Side-chain changes in a minibinder against a putative Zn-binding protein

The target is a putative Zn-binding protein involved in type VI secretion, from Hydromonas duriensis.

Target sequence: MSYPVARLGDTSDHGGKIITASPTFNVGDVPVARIGDILDCTEHGQNPIVSSLVPQSQTMGQALAHVGSKTACGATITTGCETFKIG

Starting minibinder: MSEREALVLIKRIERIVEKYSDGKKAADAVKDLVASREVKRGLRLLLNAMTDKARIVVIHLISQD

Folding the sequences together gives this model.
Amino acid sequence: MSYPVARLGDTSDHGGKIITASPTFNVGDVPVARIGDILDCTEHGQNPIVSSLVPQSQTMGQALAHVGSKTACGATITTGCETFKIG
Amino acid sequence: MSEREALVLIKRIERIVEKYSDGKKAADAVKDLVASREVKRGLRLLLNAMTDKARIVVIHLISQD
């Protein structure tokens, strides 16, 4: 399976938006989100993205977030870049 | 492909990818280098030998089946 990469401004099934992202890497001119980046969840407030299904996408200590990534509050990231998938 | 051939290809990919700050543009620039099943299989075994930017771009390209 392959999953669209999540980026700054992507949303979750709890609502809200990803508000932090990579300072150095874009996909489609939008910074990519990583494990540890923050979802500002409508229901639960700011909390980190905590899971990735694609561990090989890791830079030195952080994997990329994607559609299907989970946050600490239990949200699932539901939007991403449909033209740049990893898996 | 051999590990040696894969490492040579990785260096070529890294040199090209380093010119871009965007993964989609980098992927377009190197997509023909990562087109065959043999190449994709060989590169998948060596992802940890790549720079971070190249690894992400290659993972994207090898995921397109």
């Amino acid at each position: 399976m392959s999953y669209p990469v999540a980026r700054l401004g992507d949303t979750s099934d709890h609502g809200g938006k990803i508000i932090t992202a990579s300072p150095t890497f874009n996909v489609g001119d939008v910074p990519v989100a990583r494990i540890g980046d923050i979802l500002d969840c409508t229901e639960h407030g700011q909390n980190p993205i905590v899971s990735s299904l694609v561990p090989q996408s890791q830079t030195m200590g952080q994997a990329l977030a994607h559609v299907g990534s989970k946050t600490a509050c239990g949200a699932t990231i539901t939007t991403g870049c449909e033209t740049f998938k990893i898996g | 492909m051999s590990e040696r051939e894969a490492l040579v290809l990785i260096k070529r990919i890294e040199r090209i990818v380093e010119k871009y700050s965007d993964g989609k543009k980098a992927a377009d620039a190197v997509k023909d280098l990562v087109a065959s099943r043999e190449v994709k299989r060989g590169l998948r075994l060596l992802l940890n030998a790549m720079t971070d930017k190249a690894r992400i771009v290659v993972i994207h390209l090898i995921s397109q089946d």

All structures and effects on binding described here are computed, not measured.

The first mutant carries K19→P and K53→Y, and it is predicted to improve binding over the start. Binder position 19, in a loop, has no lasting contact with the target as either residue. On helix 4, tyrosine rests against target F25 as lysine did, while binder R55 gains a contact with target Q56. Neither change can be credited alone, and both enter the working design, the best so far and the basis for comparison.

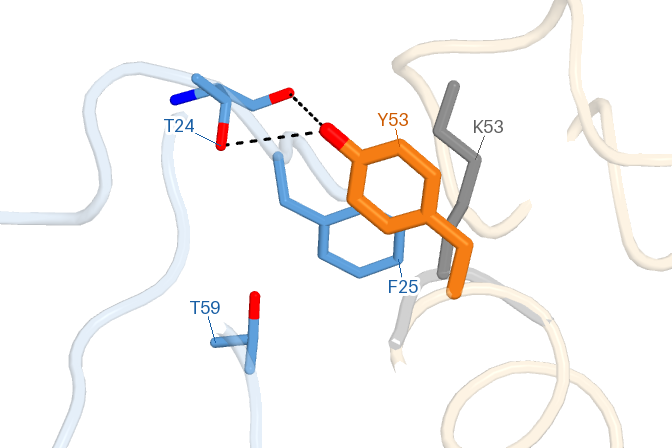
K53→Y near target T24, F25 and T59, with the old side chain gray, the new one orange and target residues blue. Only one of the repeated predictions is pictured each time, with dashes for its possible hydrogen bonds; the text counts only contacts that most of the models share.

I56→Y with H60→E, both on helix 4, comes out far behind in the prediction. Binder I56 nestles among target F25, S57, T59, L64 and F84, while H60 lies against target F84 and hydrogen-bonds to the K85 backbone. The mutant cannot be placed reliably on the target. Tyrosine may crowd this largely hydrophobic patch, or glutamate may be a poor neighbor for it.

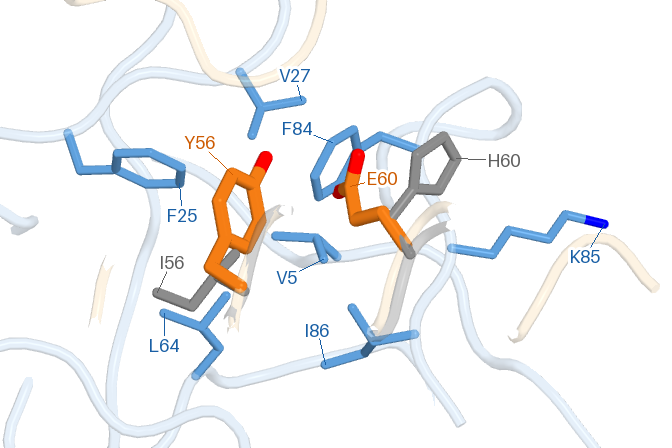
I56→Y and H60→E, overlaid on the working design's pose, with target F25, L64, F84 and K85.

Pairing S21→L with S63→H is expected to hurt badly. Binder loop residue S21 shares a backbone hydrogen bond with target N26, and S63 on helix 4 bonds to the backbone of target G87. Both replacements add bulk, but no trustworthy complex emerges to show whether either is in the way.

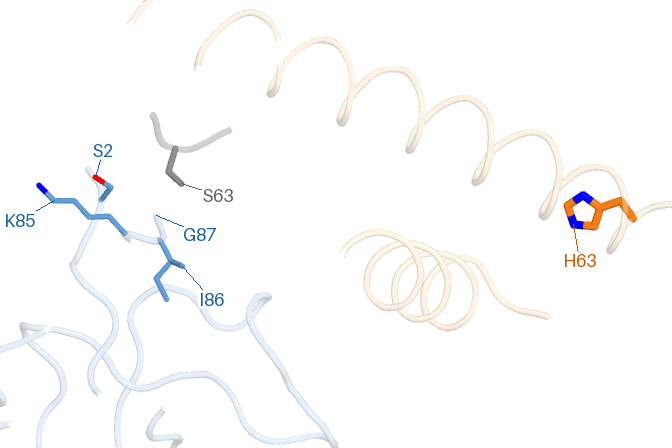
S63→H, overlaid on the working design's pose, with target S2, K85, I86 and G87.

D52→E alone is predicted to impair binding severely. The aspartate, on binder helix 4, sits against target Q58 and T59 and hydrogen-bonds to the M60 backbone. Glutamate keeps the charge and adds a methylene group, yet in this sequence the binding mode becomes uncertain. Even a conservative change can have a large computed effect.

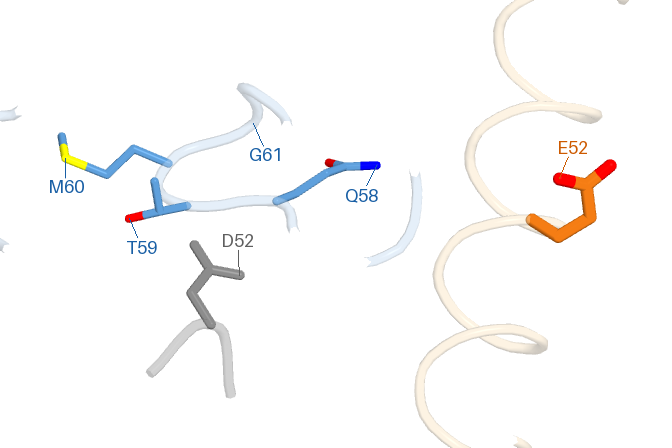
D52→E, overlaid on the working design's pose, with target Q58, T59, M60 and G61.

The mutant with K25→Q and D52→Q falls far behind in the prediction. Binder K25, on helix 2, forms a salt bridge with target D29, which neutral glutamine cannot do. The other change removes the charge beside the target's Q58–M60 loop. Either could matter, and there is no dependable structure to consult.

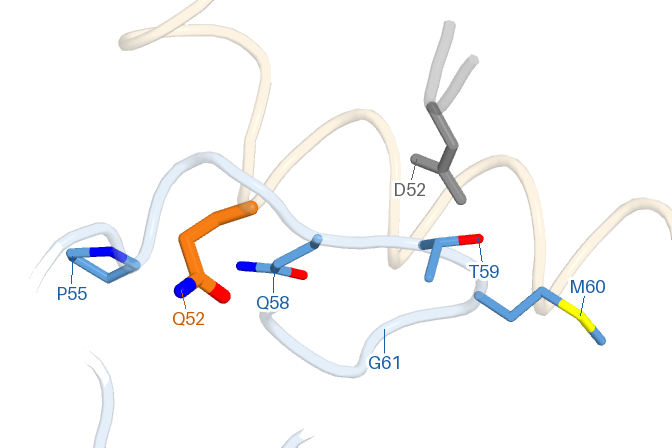
D52→Q, overlaid on the working design's pose, with target P55 and Q58 through G61.

Together, S21→E and D52→E are expected to hurt greatly. The original residues bond to the target backbone at N26 and M60, respectively, whereas the mutant has no well-defined placement. An added acid at binder position 21 evidently does not offset the cost of D52→E.

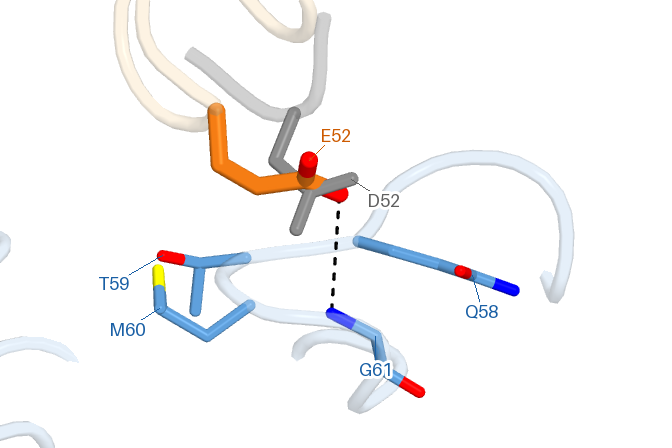
D52→E beside target Q58, T59, M60 and G61.

Combining D22→T and R44→H is predicted to impair binding sharply. Binder loop residue D22 hydrogen-bonds to the backbone of target V27, G28 and D29, despite the like charge on D29. On helix 3, binder R44 reaches the backbone of target G87. The mutant's pose is unresolved, but threonine may be unable to stand in for the carboxylate, and histidine lacks arginine's reach.

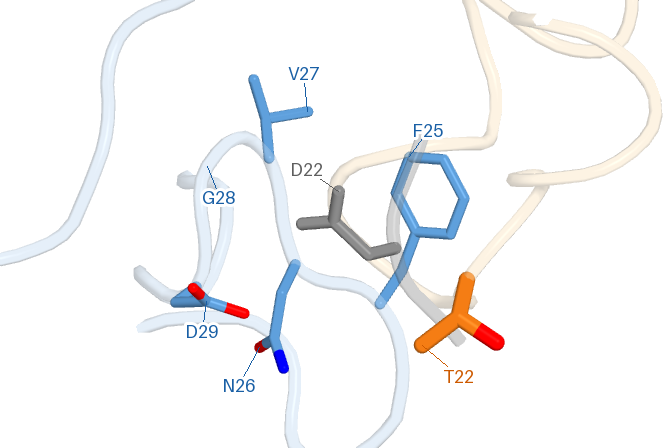
D22→T, overlaid on the working design's pose, with target F25 through D29.

With D52→P, the binder comes out behind in the prediction. Proline only grazes target Q58 and T59, and the hydrogen bond to the M60 backbone is gone. Its ring offers no polar group to that loop, which plausibly accounts for the loss.

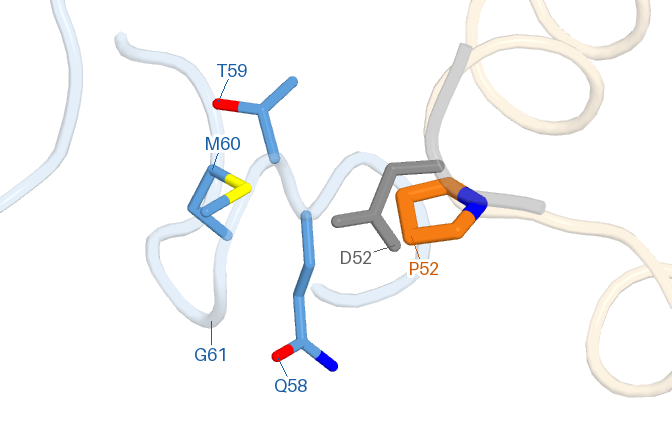
D52→P beside target Q58, T59, M60 and G61.

G23→Q plus D52→H is expected to hurt severely. Binder G23, on helix 2, pairs its backbone with that of target N26, and such a close approach may leave little room for a side chain. Histidine puts a ring in place of the carboxylate facing target M60. With no reliable model of the complex, both remain possible causes.

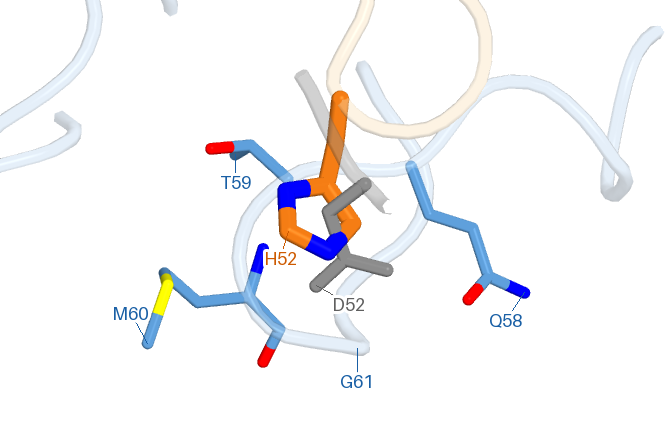
D52→H beside target Q58, T59, M60 and G61.

A mutant bearing G23→V and I56→W lands far behind in the prediction. It yields no convincing bound structure. Valine might disturb the backbone bond to target N26, and tryptophan might overfill the space that isoleucine occupies among target F25, L64 and F84. Both large aromatics at binder position 56 come with a second change, so crowding is only an inference.

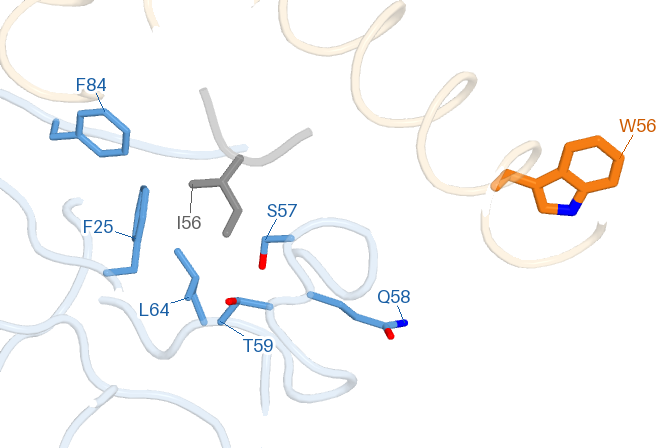
I56→W, overlaid on the working design's pose, with target F25, S57, T59, L64 and F84.

K24→T alongside D52→E is predicted to impair binding heavily. Binder K24, on helix 2, lies across target V27 and F84 and hydrogen-bonds to T83. The mutant's contacts cannot be assigned with confidence, but a short, neutral side chain here does not make up for D52→E.

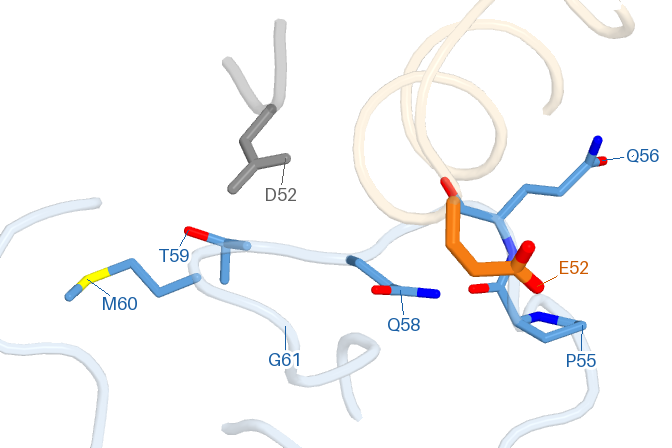
D52→E, overlaid on the working design's pose, with target P55, Q56 and Q58 through G61.

K24→E alongside D52→E is predicted to improve binding. Binder E24 keeps lysine's contacts with target V27, F84 and T83. E52 still lies against target Q58 and T59, and it now bonds to the backbone of G61 as well as M60, while binder L47 loses touch with target Q56.

Since D52→E alone is so costly, E24 is what makes the difference when E52 is present. Its similar contacts do not explain why, though the reversed charge may play a part. A change can therefore depend strongly on the rest of the sequence. Both glutamates join P19 and Y53 in the working design.

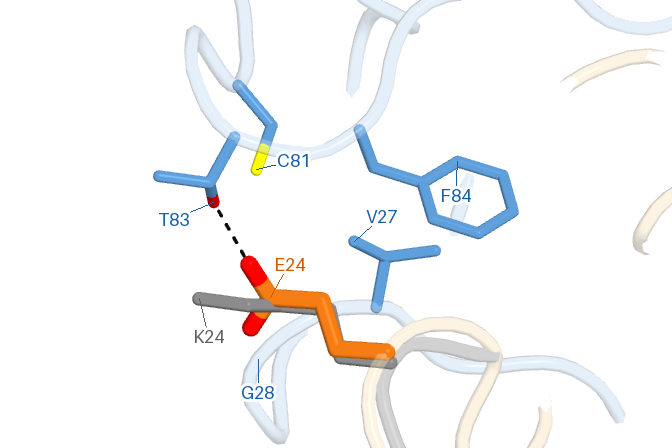
K24→E among target V27, G28, C81, T83 and F84.

Against this new working design, A27→V with Y53→F comes out far behind in the prediction. On binder helix 2, valine presses against target F84, which alanine only skims. Phenylalanine meets target F25 much as tyrosine does. These contacts do not explain the loss, but they show that added hydrophobic contact need not make a better design.

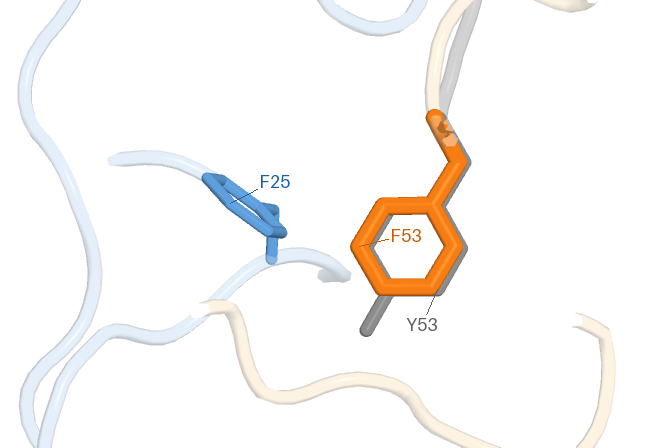
Y53→F beside target F25.

The changes S21→T and S63→Q together are expected to hurt. Binder T21 preserves the backbone bond to target N26. S63 by now only brushes target S2, K85, I86 and G87, and glutamine settles against S2. Nothing in these contacts clearly accounts for the setback.

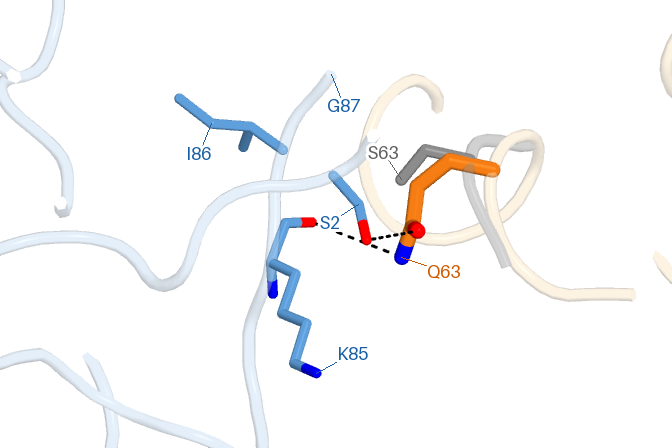
S63→Q near target S2, K85, I86 and G87.

Y53→K, which restores the starting residue, is predicted to improve binding greatly. Lysine makes only glancing contact with target F25, where tyrosine lay against it, and binder E24 loses its contact with target V27. Packing thus does not explain the gain. One possibility is that a positive charge suits the binder now that position 24 is acidic. The first mutant's advantage may have come from P19, although the surrounding sequence was different then. K53 is carried forward in the working design.

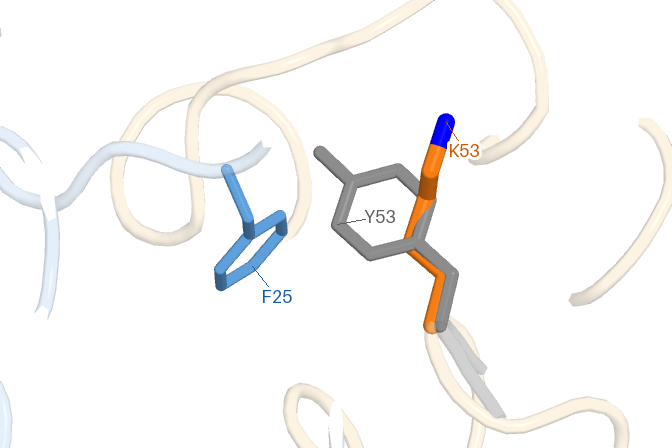
Y53→K beside target F25.

Introducing G23→K and E52→N puts the binder far behind in the prediction. Its position on the target becomes uncertain. Lysine adds a long side chain where glycine approaches target N26, and asparagine, shorter than glutamate and uncharged, may not sustain the bonds to the backbone of target M60 and G61.

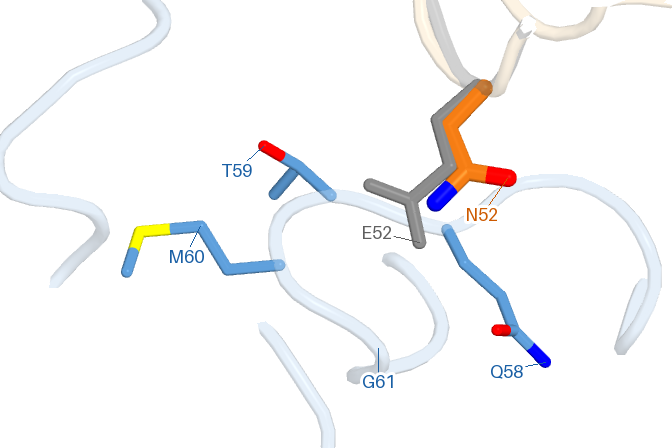
E52→N, overlaid on the working design's pose, with target Q58 through G61.

E52→L combined with H60→F is expected to hurt badly. Both original side chains hydrogen-bond to the target backbone, E52 at M60 and G61 and H60 at K85. No credible complex is obtained, but neither hydrophobic replacement can make such bonds, which is a likely reason.

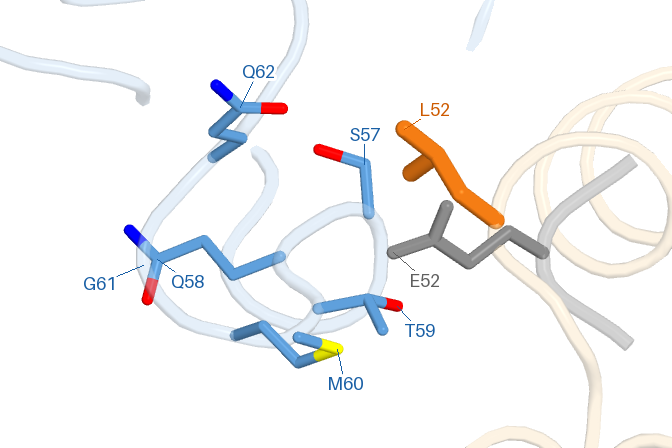
E52→L beside target S57 through Q62.

A27→V with E52→Q is predicted to impair binding severely. Binder V27 again presses on target F84, and binder E24 regains its contact with target V27. Q52 keeps the backbone bonds to target M60 and G61 and adds a hydrogen bond to Q58, but no longer rests on T59. The contacts offer no clear cause. Losing the charge may weaken the backbone bonds, or the valine, shared with another poor mutant, may be responsible.

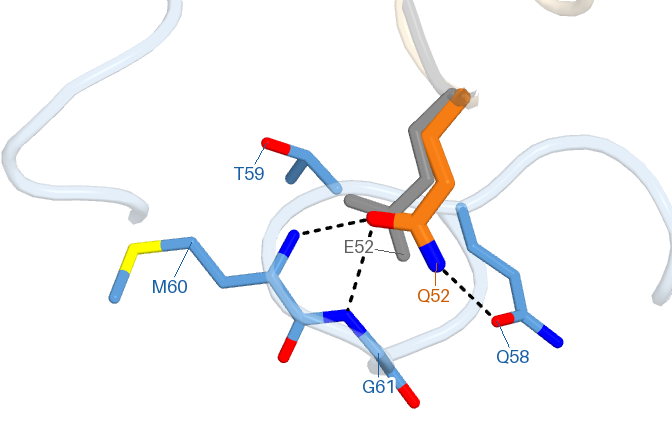
E52→Q beside target Q58, T59, M60 and G61.

The best design overall carries K19→P, K24→E and D52→E, with lysine back at position 53. It comes out far ahead of the start in the prediction.

Final sequence: MSEREALVLIKRIERIVEPYSDGEKAADAVKDLVASREVKRGLRLLLNAMTEKARIVVIHLISQD

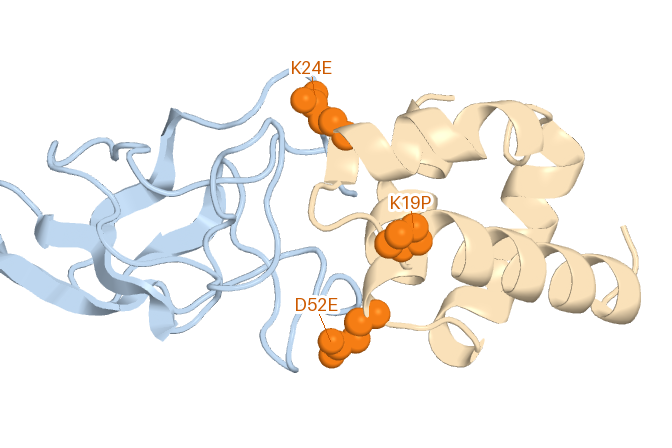
The whole final complex, with the target pale blue, the binder pale orange and the side chains that differ from the start as orange spheres.

At this site the target presents loops, and the predictions favor a binder that hydrogen-bonds to their exposed backbone while covering the hydrophobic side chains between them. Aliphatic residues on binder helix 4 supply much of that cover, with I56 against target F25, L64 and F84, and I59 against target V54, Q56, S57 and I86. Beside them, binder R55 lies on target Q56, and H60 both touches target F84 and bonds to the K85 backbone.

For the polar contacts, the predictions favor keeping binder S21, D22 and G23 along the target's N26–D29 loop, with K25 paired to target D29. They prefer an acid at binder position 52 facing the backbone around target M60, with glutamate favored only in the company of binder E24, which meets target T83 and F84. In that setting, lysine is much preferred to tyrosine at binder position 53.

The clearest things to avoid are proline at binder position 52 and E52 without E24. The predictions also disfavor mutants with other uncharged residues at 52, large aromatics at 56, a side chain at 23, valine at 27, or replacements for S21, D22, H60 or S63, although each of those cautions rests on changes made in pairs.